The target was the bacterial transcriptional regulator KorC.

Target sequence: MEENKSYPPTIRPECFLSYGAGWVRPTPQEIRSLLGIVGLNGSQVASLTGVKDSRQVRRWIGGDALISFAAWAILVDYAGFGKIWAV

Starting minibinder sequence: SEKELYDMMMDALETSDDVDSLKDNYRSVVRLLKLAYMESKSKKSKKKLKKLAKKFPKIFKKYKKEFEKKEQ

Co-folded model of the target and the binder:
């Protein structure tokens, strides 16, 4: 096993594809999993992703709002799983 | 591709459900474009990102007006 740079088992690998390569929007459970790895509180997550406050973060986790690709990609990069924006 | 970047921007606008979420999603895209610009090593890629950064505020303004009409 030469490379064990694998994604968390709680998040589908397709969530780590770039938008045009078949990116799949994470479920609330997958978002919760990534946030657990990131280790930031809701306010810090909001500050990192550019959203106003932790209310929107709670809406992502609760399933009341969809997370955008942009916000997700920022978190993926912060968590150390790569820069999934394709530029 | 430019289409992929455009579609990413449209994803943020189309996943919005009110004016507040539209503003949040707009800021996330702006944040991502800045990160992508800073990480880009290609002059061609930087030009694409600058072009999109000029375009996106105009598209955002259009969507914001439509959302404001619906929230009246």
């Amino acid at each position: 096993m030469e490379e064990n740079k694998s994604y968390p088992p709680t998040i589908r690998p397709e969530c780590f594809l770039s938008y045009g390569a078949g990116w799949v929007r994470p479920t609330p459970q997958e978002i919760r999993s990534l946030l657990g790895i990131v280790g930031l509180n809701g306010s810090q997550v909001a500050s990192l992703t550019g959203v106003k406050d932790s209310r929107q973060v709670r809406r992502w986790i609760g399933g009341d709002a969809l997370i955008s690709f942009a916000a997700w990609a920022i978190l993926v990069d912060y968590a150390g799983f790569g820069k999934i924006w394709a530029v | 591709s430019e289409k992929e970047l455009y579609d990413m921007m449209m994803d943020a606008l189309e996943t919005s459900d009110d004016v507040d979420s539209l503003k949040d999603n707009y800021r996330s895209v702006v944040r991502l474009l800045k990160l992508a610009y800073m990480e880009s090593k290609s002059k061609k890629s930087k030009k694409k990102l600058k072009k999109l950064a000029k375009k996106f505020p105009k598209i955002f303004k259009k969507y914001k007006k439509e959302f404001e009409k619906k929230e009246q």

Nothing here was measured experimentally; all structures and effects on binding are computational predictions.

The first candidate, D24A+L49D, came out far behind the starting design in the prediction. In the binder's second helix, D24 had hydrogen-bonded to the backbone of target K52. Alanine lay against target V51 and Q56 but could not make that bond. L49D, in the third helix, had no lasting contact with KorC and may have disturbed the binder's own fold, so either substitution could have been responsible.

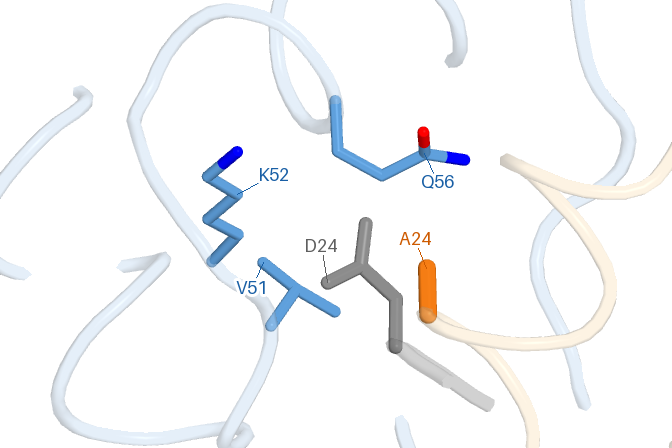
D24A beside target V51, K52 and Q56, with the old side chain gray, the new one orange and target residues blue. Each close-up shows one of several predicted models, with close polar atoms joined by dashes; the text counts only contacts that most of the models share.

A36G+E39H fell behind the starting design in the prediction. Both sites, late in the second helix, kept their partners: glycine grazed target W85, and histidine rested against target K83. Binder L32, however, lost its contact with target F69. Glycine may have loosened the helix, and histidine gave up a negative charge beside a lysine.

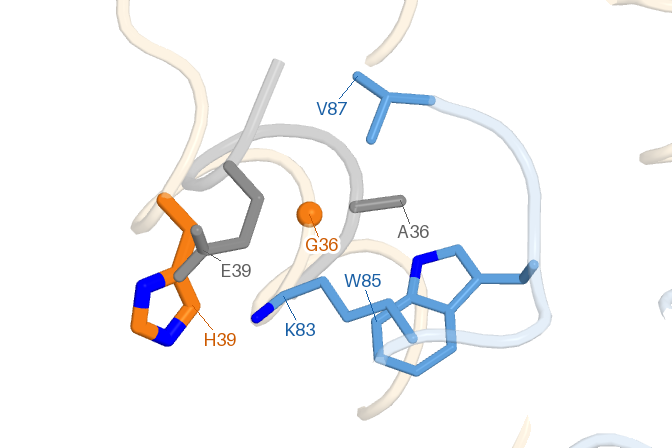
E39H and A36G with target K83, W85 and V87.

N25T also finished behind in the prediction. Both asparagine and threonine only brushed target S68 from the second helix. Elsewhere, binder D18 and S21 gained polar contacts, while binder D11 lost its bond to the backbone of target F69 and binder L32 left target I74. These mixed changes did not explain the result.

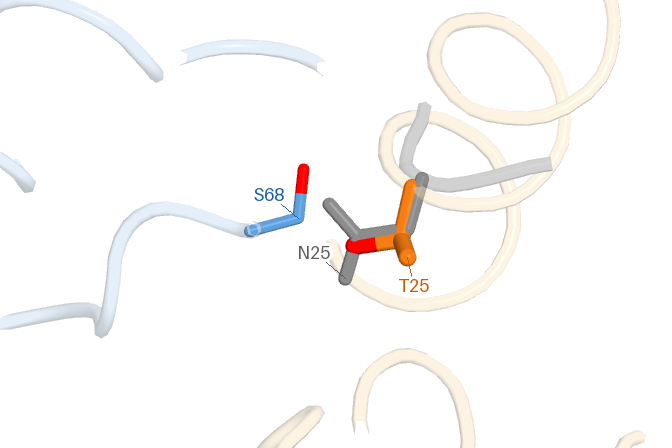
N25T next to target S68.

D17S came out ahead in the prediction and became the running best. In the loop between the binder's first two helices, D17 had formed a salt bridge with target R59. Serine only skimmed target D64, but binder D18 took over the bridge, and binder S21 gained hydrogen bonds to target Q56 and R59. N25T had produced the same gains, so the benefit may instead have come from removing one of two adjacent negative charges.

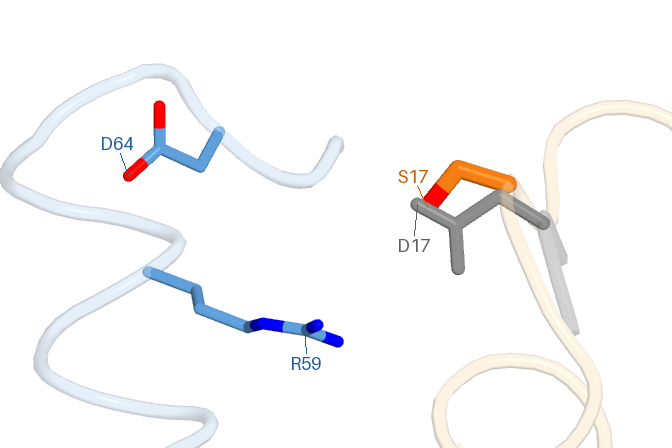
D17S with target R59 and D64.

The prediction put N25Y+R31I far behind the running best. Tyrosine reached target Q56, W60 and S68, hydrogen-bonding to W60 and the backbone of target L66. Isoleucine, further along the second helix, met target T49 and I74 but gave up the arginine's bonds to the backbone of target S47 and L48. Binder L32 also lost target F69. Accommodating the large ring may have shifted the helix, though neither substitution was tested alone.

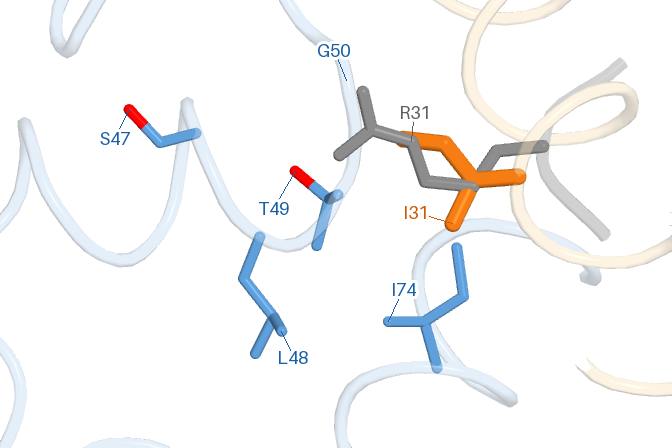
R31I among target S47, L48, T49, G50 and I74.

E4H+E39D moved ahead in the prediction, and both substitutions were carried forward with D17S. Histidine, early in the first helix, sat against target G20 as glutamate had. The shorter D39 kept a hydrogen bond to target W85 and contact with target K83, though not the salt bridge, and binder A36 now settled against W85. A closer fit around that tryptophan may have helped, but the credit could not be divided.

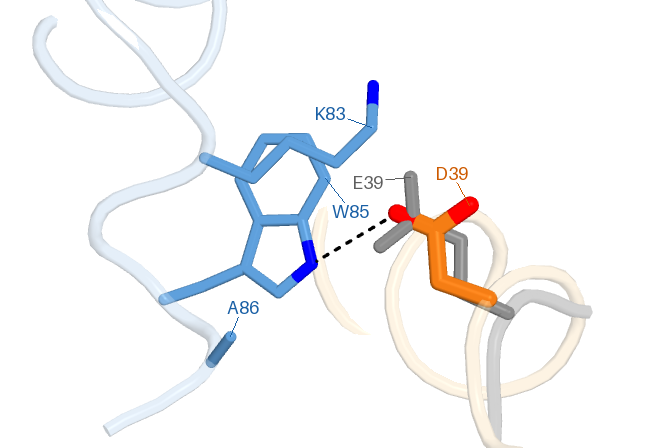
E39D beside target K83, W85 and A86.

M8Y+S28H came out behind in the prediction. In the first helix, tyrosine kept the methionine's contacts with target Y19 and F69 and added a bond to the backbone of target W85. In the second, histidine bonded to target T49 and reached target W60, but the serine's bond to the T49 backbone was gone. Binder S17 and S21 lost their bonds to target R59 and Q56, respectively, suggesting that the added bulk displaced other parts of the interface.

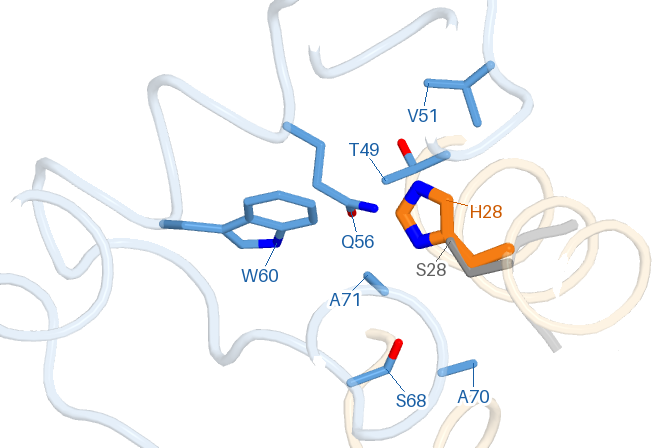
S28H with target residues including T49, W60 and A71.

M10K+A36M came out about level with the running best in the prediction and was not kept. Binder position 10, in the first helix, made no sustained contact with KorC as either residue. Methionine at 36 leaned on target W85 just as alanine had, so its extra length found no new partner.

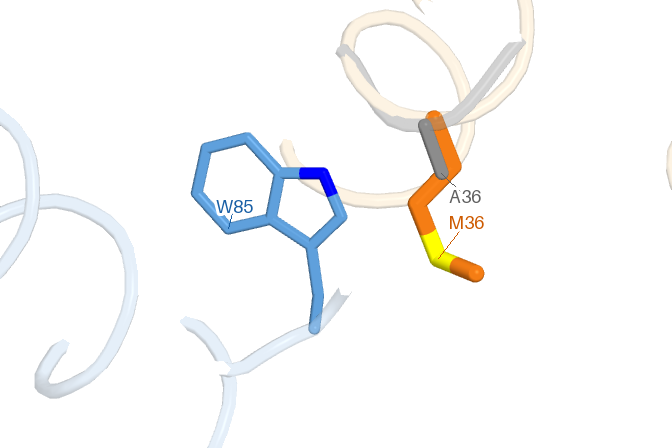
A36M next to target W85.

With A12G+L32F, the design dropped behind in the prediction. Binder L32, in the second helix, had nestled against target F69, A70 and W85. Phenylalanine also reached target A73 and I74, but binder L35 lost its contact with W85. Position 12 hardly met target S68 before or after, so any cost of glycine there probably lay in a less stable first helix.

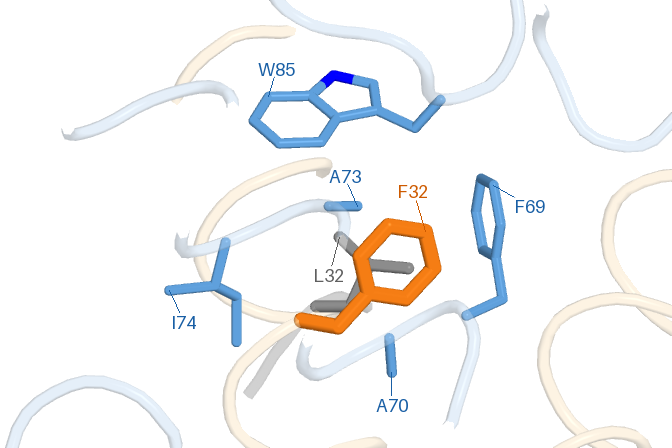
L32F among target F69, A70, A73, I74 and W85.

L32F+L35F ended roughly even in the prediction, leaving the running best unchanged. Binder F32 added target A73 to the leucine's contacts, while binder F35 kept target I74 and lost target W85. This hydrophobic patch seemed to accept aromatic rings without a net gain, which also cast suspicion on A12G in the previous candidate.

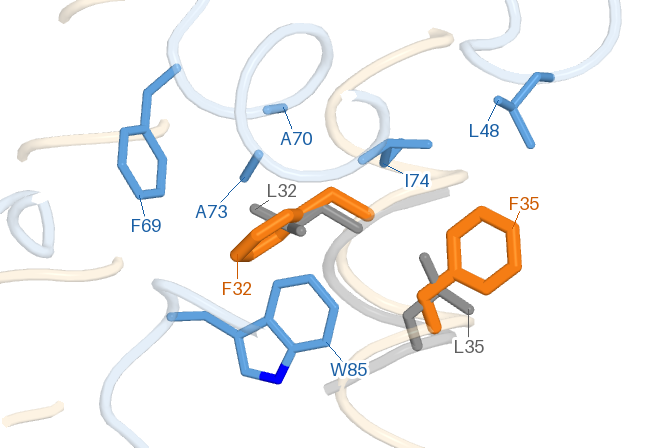
L32F and L35F with target L48, F69, A70, A73, I74 and W85.

D7Q+R27E landed behind in the prediction. Glutamine, in the first helix, made fuller contact with target Y19 than aspartate had. In the second helix, R27 had lain against target G50 and hydrogen-bonded to its backbone, whereas glutamate scarcely reached it. Glutamate cannot donate a hydrogen bond as arginine does, a plausible source of the setback.

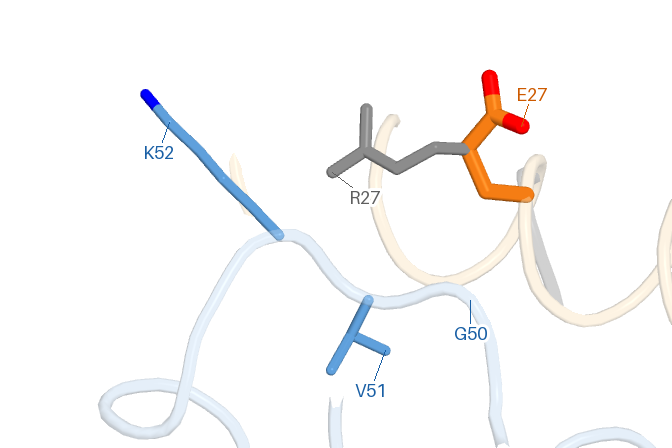
R27E beside target G50, V51 and K52.

S17G+L32G came out far behind in the prediction. The binder's loop lost the hydrogen bond from S17 to target R59, and position 32 lost its packing against target F69, A70 and W85. Stripping the leucine from this hydrophobic patch, while putting a flexible glycine in a helix, was probably the larger cost, although the substitutions were not separated.

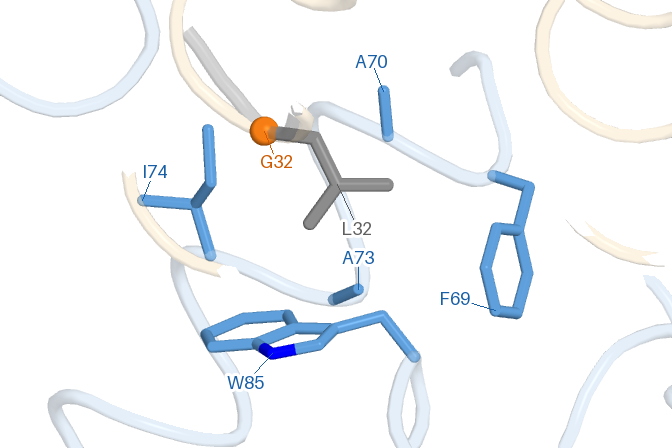
L32G with target F69, A70, A73, I74 and W85.

The prediction placed D7H+A36I far behind as well. Histidine rested on target Y19, and isoleucine kept contact with target W85. Around them, binder M8 lost Y19, binder H4 lost target G20, and binder S17 lost its bond to target R59. Since methionine had been tolerated at 36, any harm from isoleucine more likely came from its branching near the backbone than from its size.

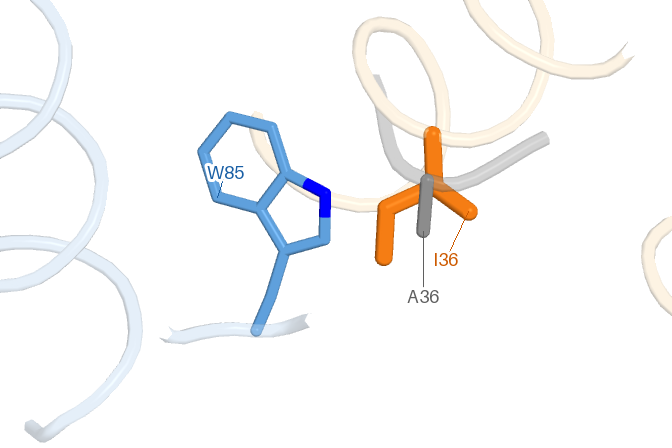
A36I next to target W85.

D11N, a single substitution in the first helix, fell behind in the prediction. Asparagine stayed against target Y19 and hydrogen-bonded to the backbone of target F69, but the salt bridge to target R25 disappeared. The side chains are nearly the same shape and no other contacts changed, which pointed to the negative charge as the useful feature.

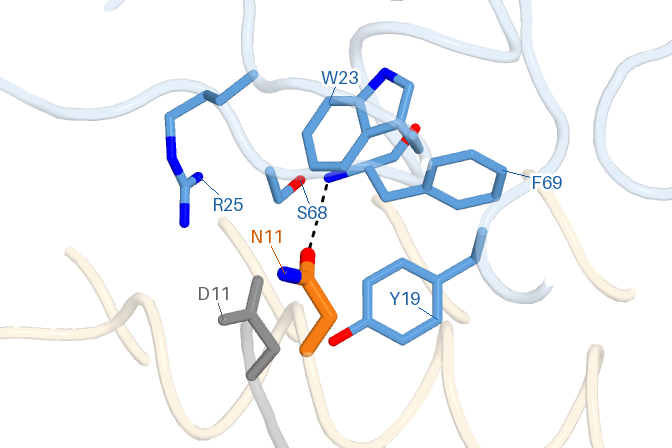
D11N among target Y19, W23, R25, S68 and F69.

D24G+R27E finished behind the running best in the prediction. Glycine gave up the aspartate's bond to the backbone of target K52 and most of its packing against target V51 and Q56. Glutamate touched target G50 without bonding to it. Binder D20 gained a salt bridge with K52, apparently too little to make up for the lost bonds along this target loop.

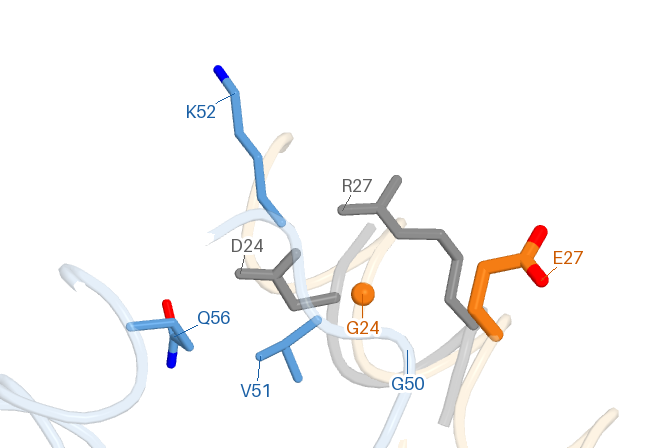
D24G and R27E with target G50, V51, K52 and Q56.

L35V+A36I left the design far behind in the prediction. The shorter valine still met target W85 but no longer reached target I74, and isoleucine stayed against W85. Binder M8, S17 and S21 also lost contacts. Adjacent β-branched residues may have strained the second helix; both candidates containing A36I fared very poorly, though it was never tried alone.

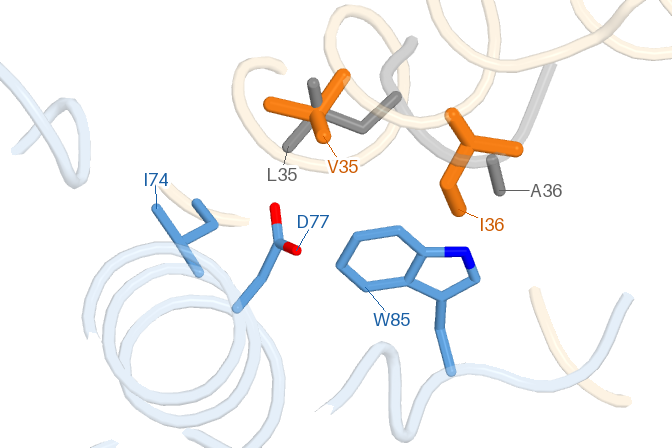
L35V and A36I with target I74, D77 and W85.

D24T+S28V came out far behind in the prediction too. Threonine kept contact with target V51 but lost target Q56 and the bond to the backbone of target K52. Valine spread across target T49, G50, A70 and A71 but lacked the serine hydroxyl that had bonded to the T49 backbone. Extra nonpolar contact seemed a poor exchange for these hydrogen bonds.

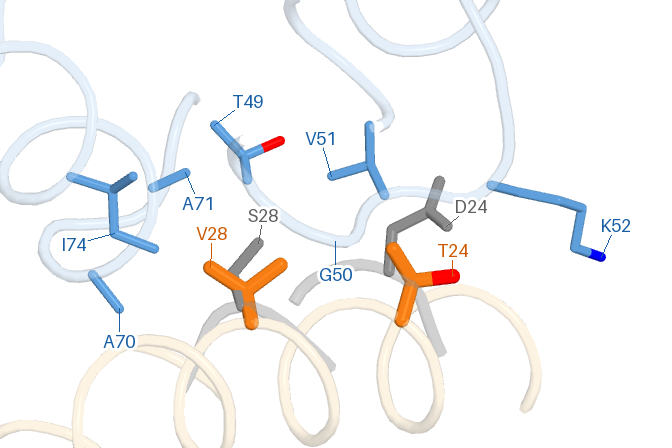
S28V and D24T with target residues including T49, V51, K52 and A71.

D18T alone put the design far behind in the prediction. The loop aspartate had formed the salt bridge to target R59, while threonine found no lasting partner. The hydrogen bonds from binder S17 to R59, and from binder S21 to target Q56 and R59, vanished too. The charge at 18 appeared to organize this whole polar network.

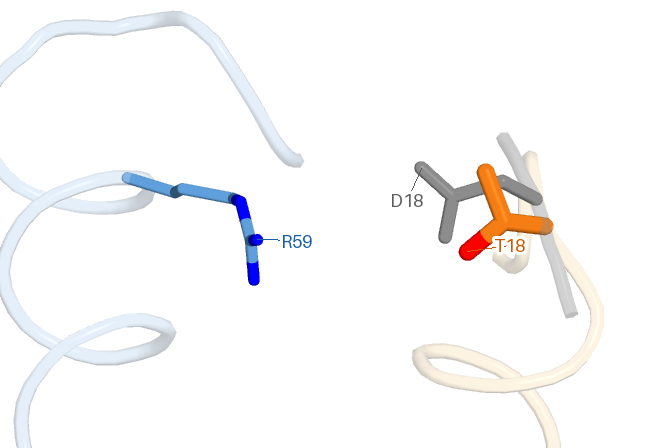
D18T beside target R59.

S21D+R31L came out ahead in the prediction and became the running best. Near the start of the second helix, aspartate kept the hydrogen bond to target Q56, although neither it nor binder S17 now bonded to target R59. Leucine traded the arginine's bonds to the backbone of target S47 and L48 for contact with target T49, while staying against target I74. Isoleucine had made the same contacts in the much poorer N25Y+R31I, so the difference may have lain in leucine's better fit to a helix or in the accompanying substitutions.

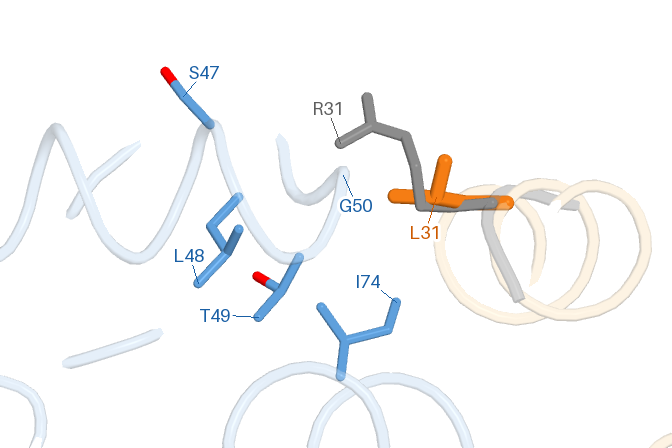
R31L among target S47, L48, T49, G50 and I74.

The best design overall carried E4H+D17S+S21D+R31L+E39D. It came out far ahead of the starting design in the prediction, and its interface was modelled with confidence.

Final sequence: SEKHLYDMMMDALETSSDVDDLKDNYRSVVLLLKLAYMDSKSKKSKKKLKKLAKKFPKIFKKYKKEFEKKEQ

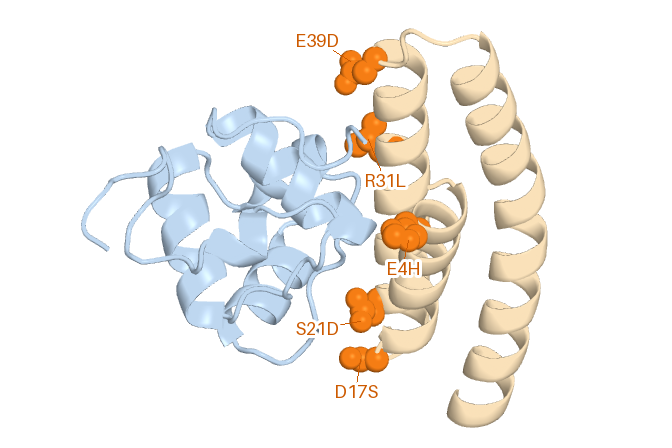
The whole final complex, with the target pale blue, the binder pale orange and side chains that differ from the start as orange spheres.

Taken together, the predictions favored a binder with a hydrophobic center surrounded by well-placed polar groups. Binder L31, L32 and L35, helped by M8 and V29, covered the patch formed by target F69, A70, I74 and W85. Leucine suited this surface, and phenylalanines at binder positions 32 and 35 together brought no gain. The clearest evidence, from single substitutions, favored acidic side chains at binder D11 and D18, facing target R25 and R59, and serine over aspartate at binder position 17.

The favored designs also hydrogen-bonded to KorC's backbone, with binder D24, R27 and S28 reaching target K52, G50 and T49, respectively. At the edges, binder D21 and D39 bonded to target Q56 and W85, and binder H4 lay against target G20, though support for all of these came from paired substitutions. The predictions argued against neutralizing binder D11 or D18 and, less certainly, against glycine in the helices, β-branched residues at binder positions 35 and 36, replacing binder N25, and trading the small polar side chains at binder positions 24 and 28 for ones that could not keep their backbone bonds.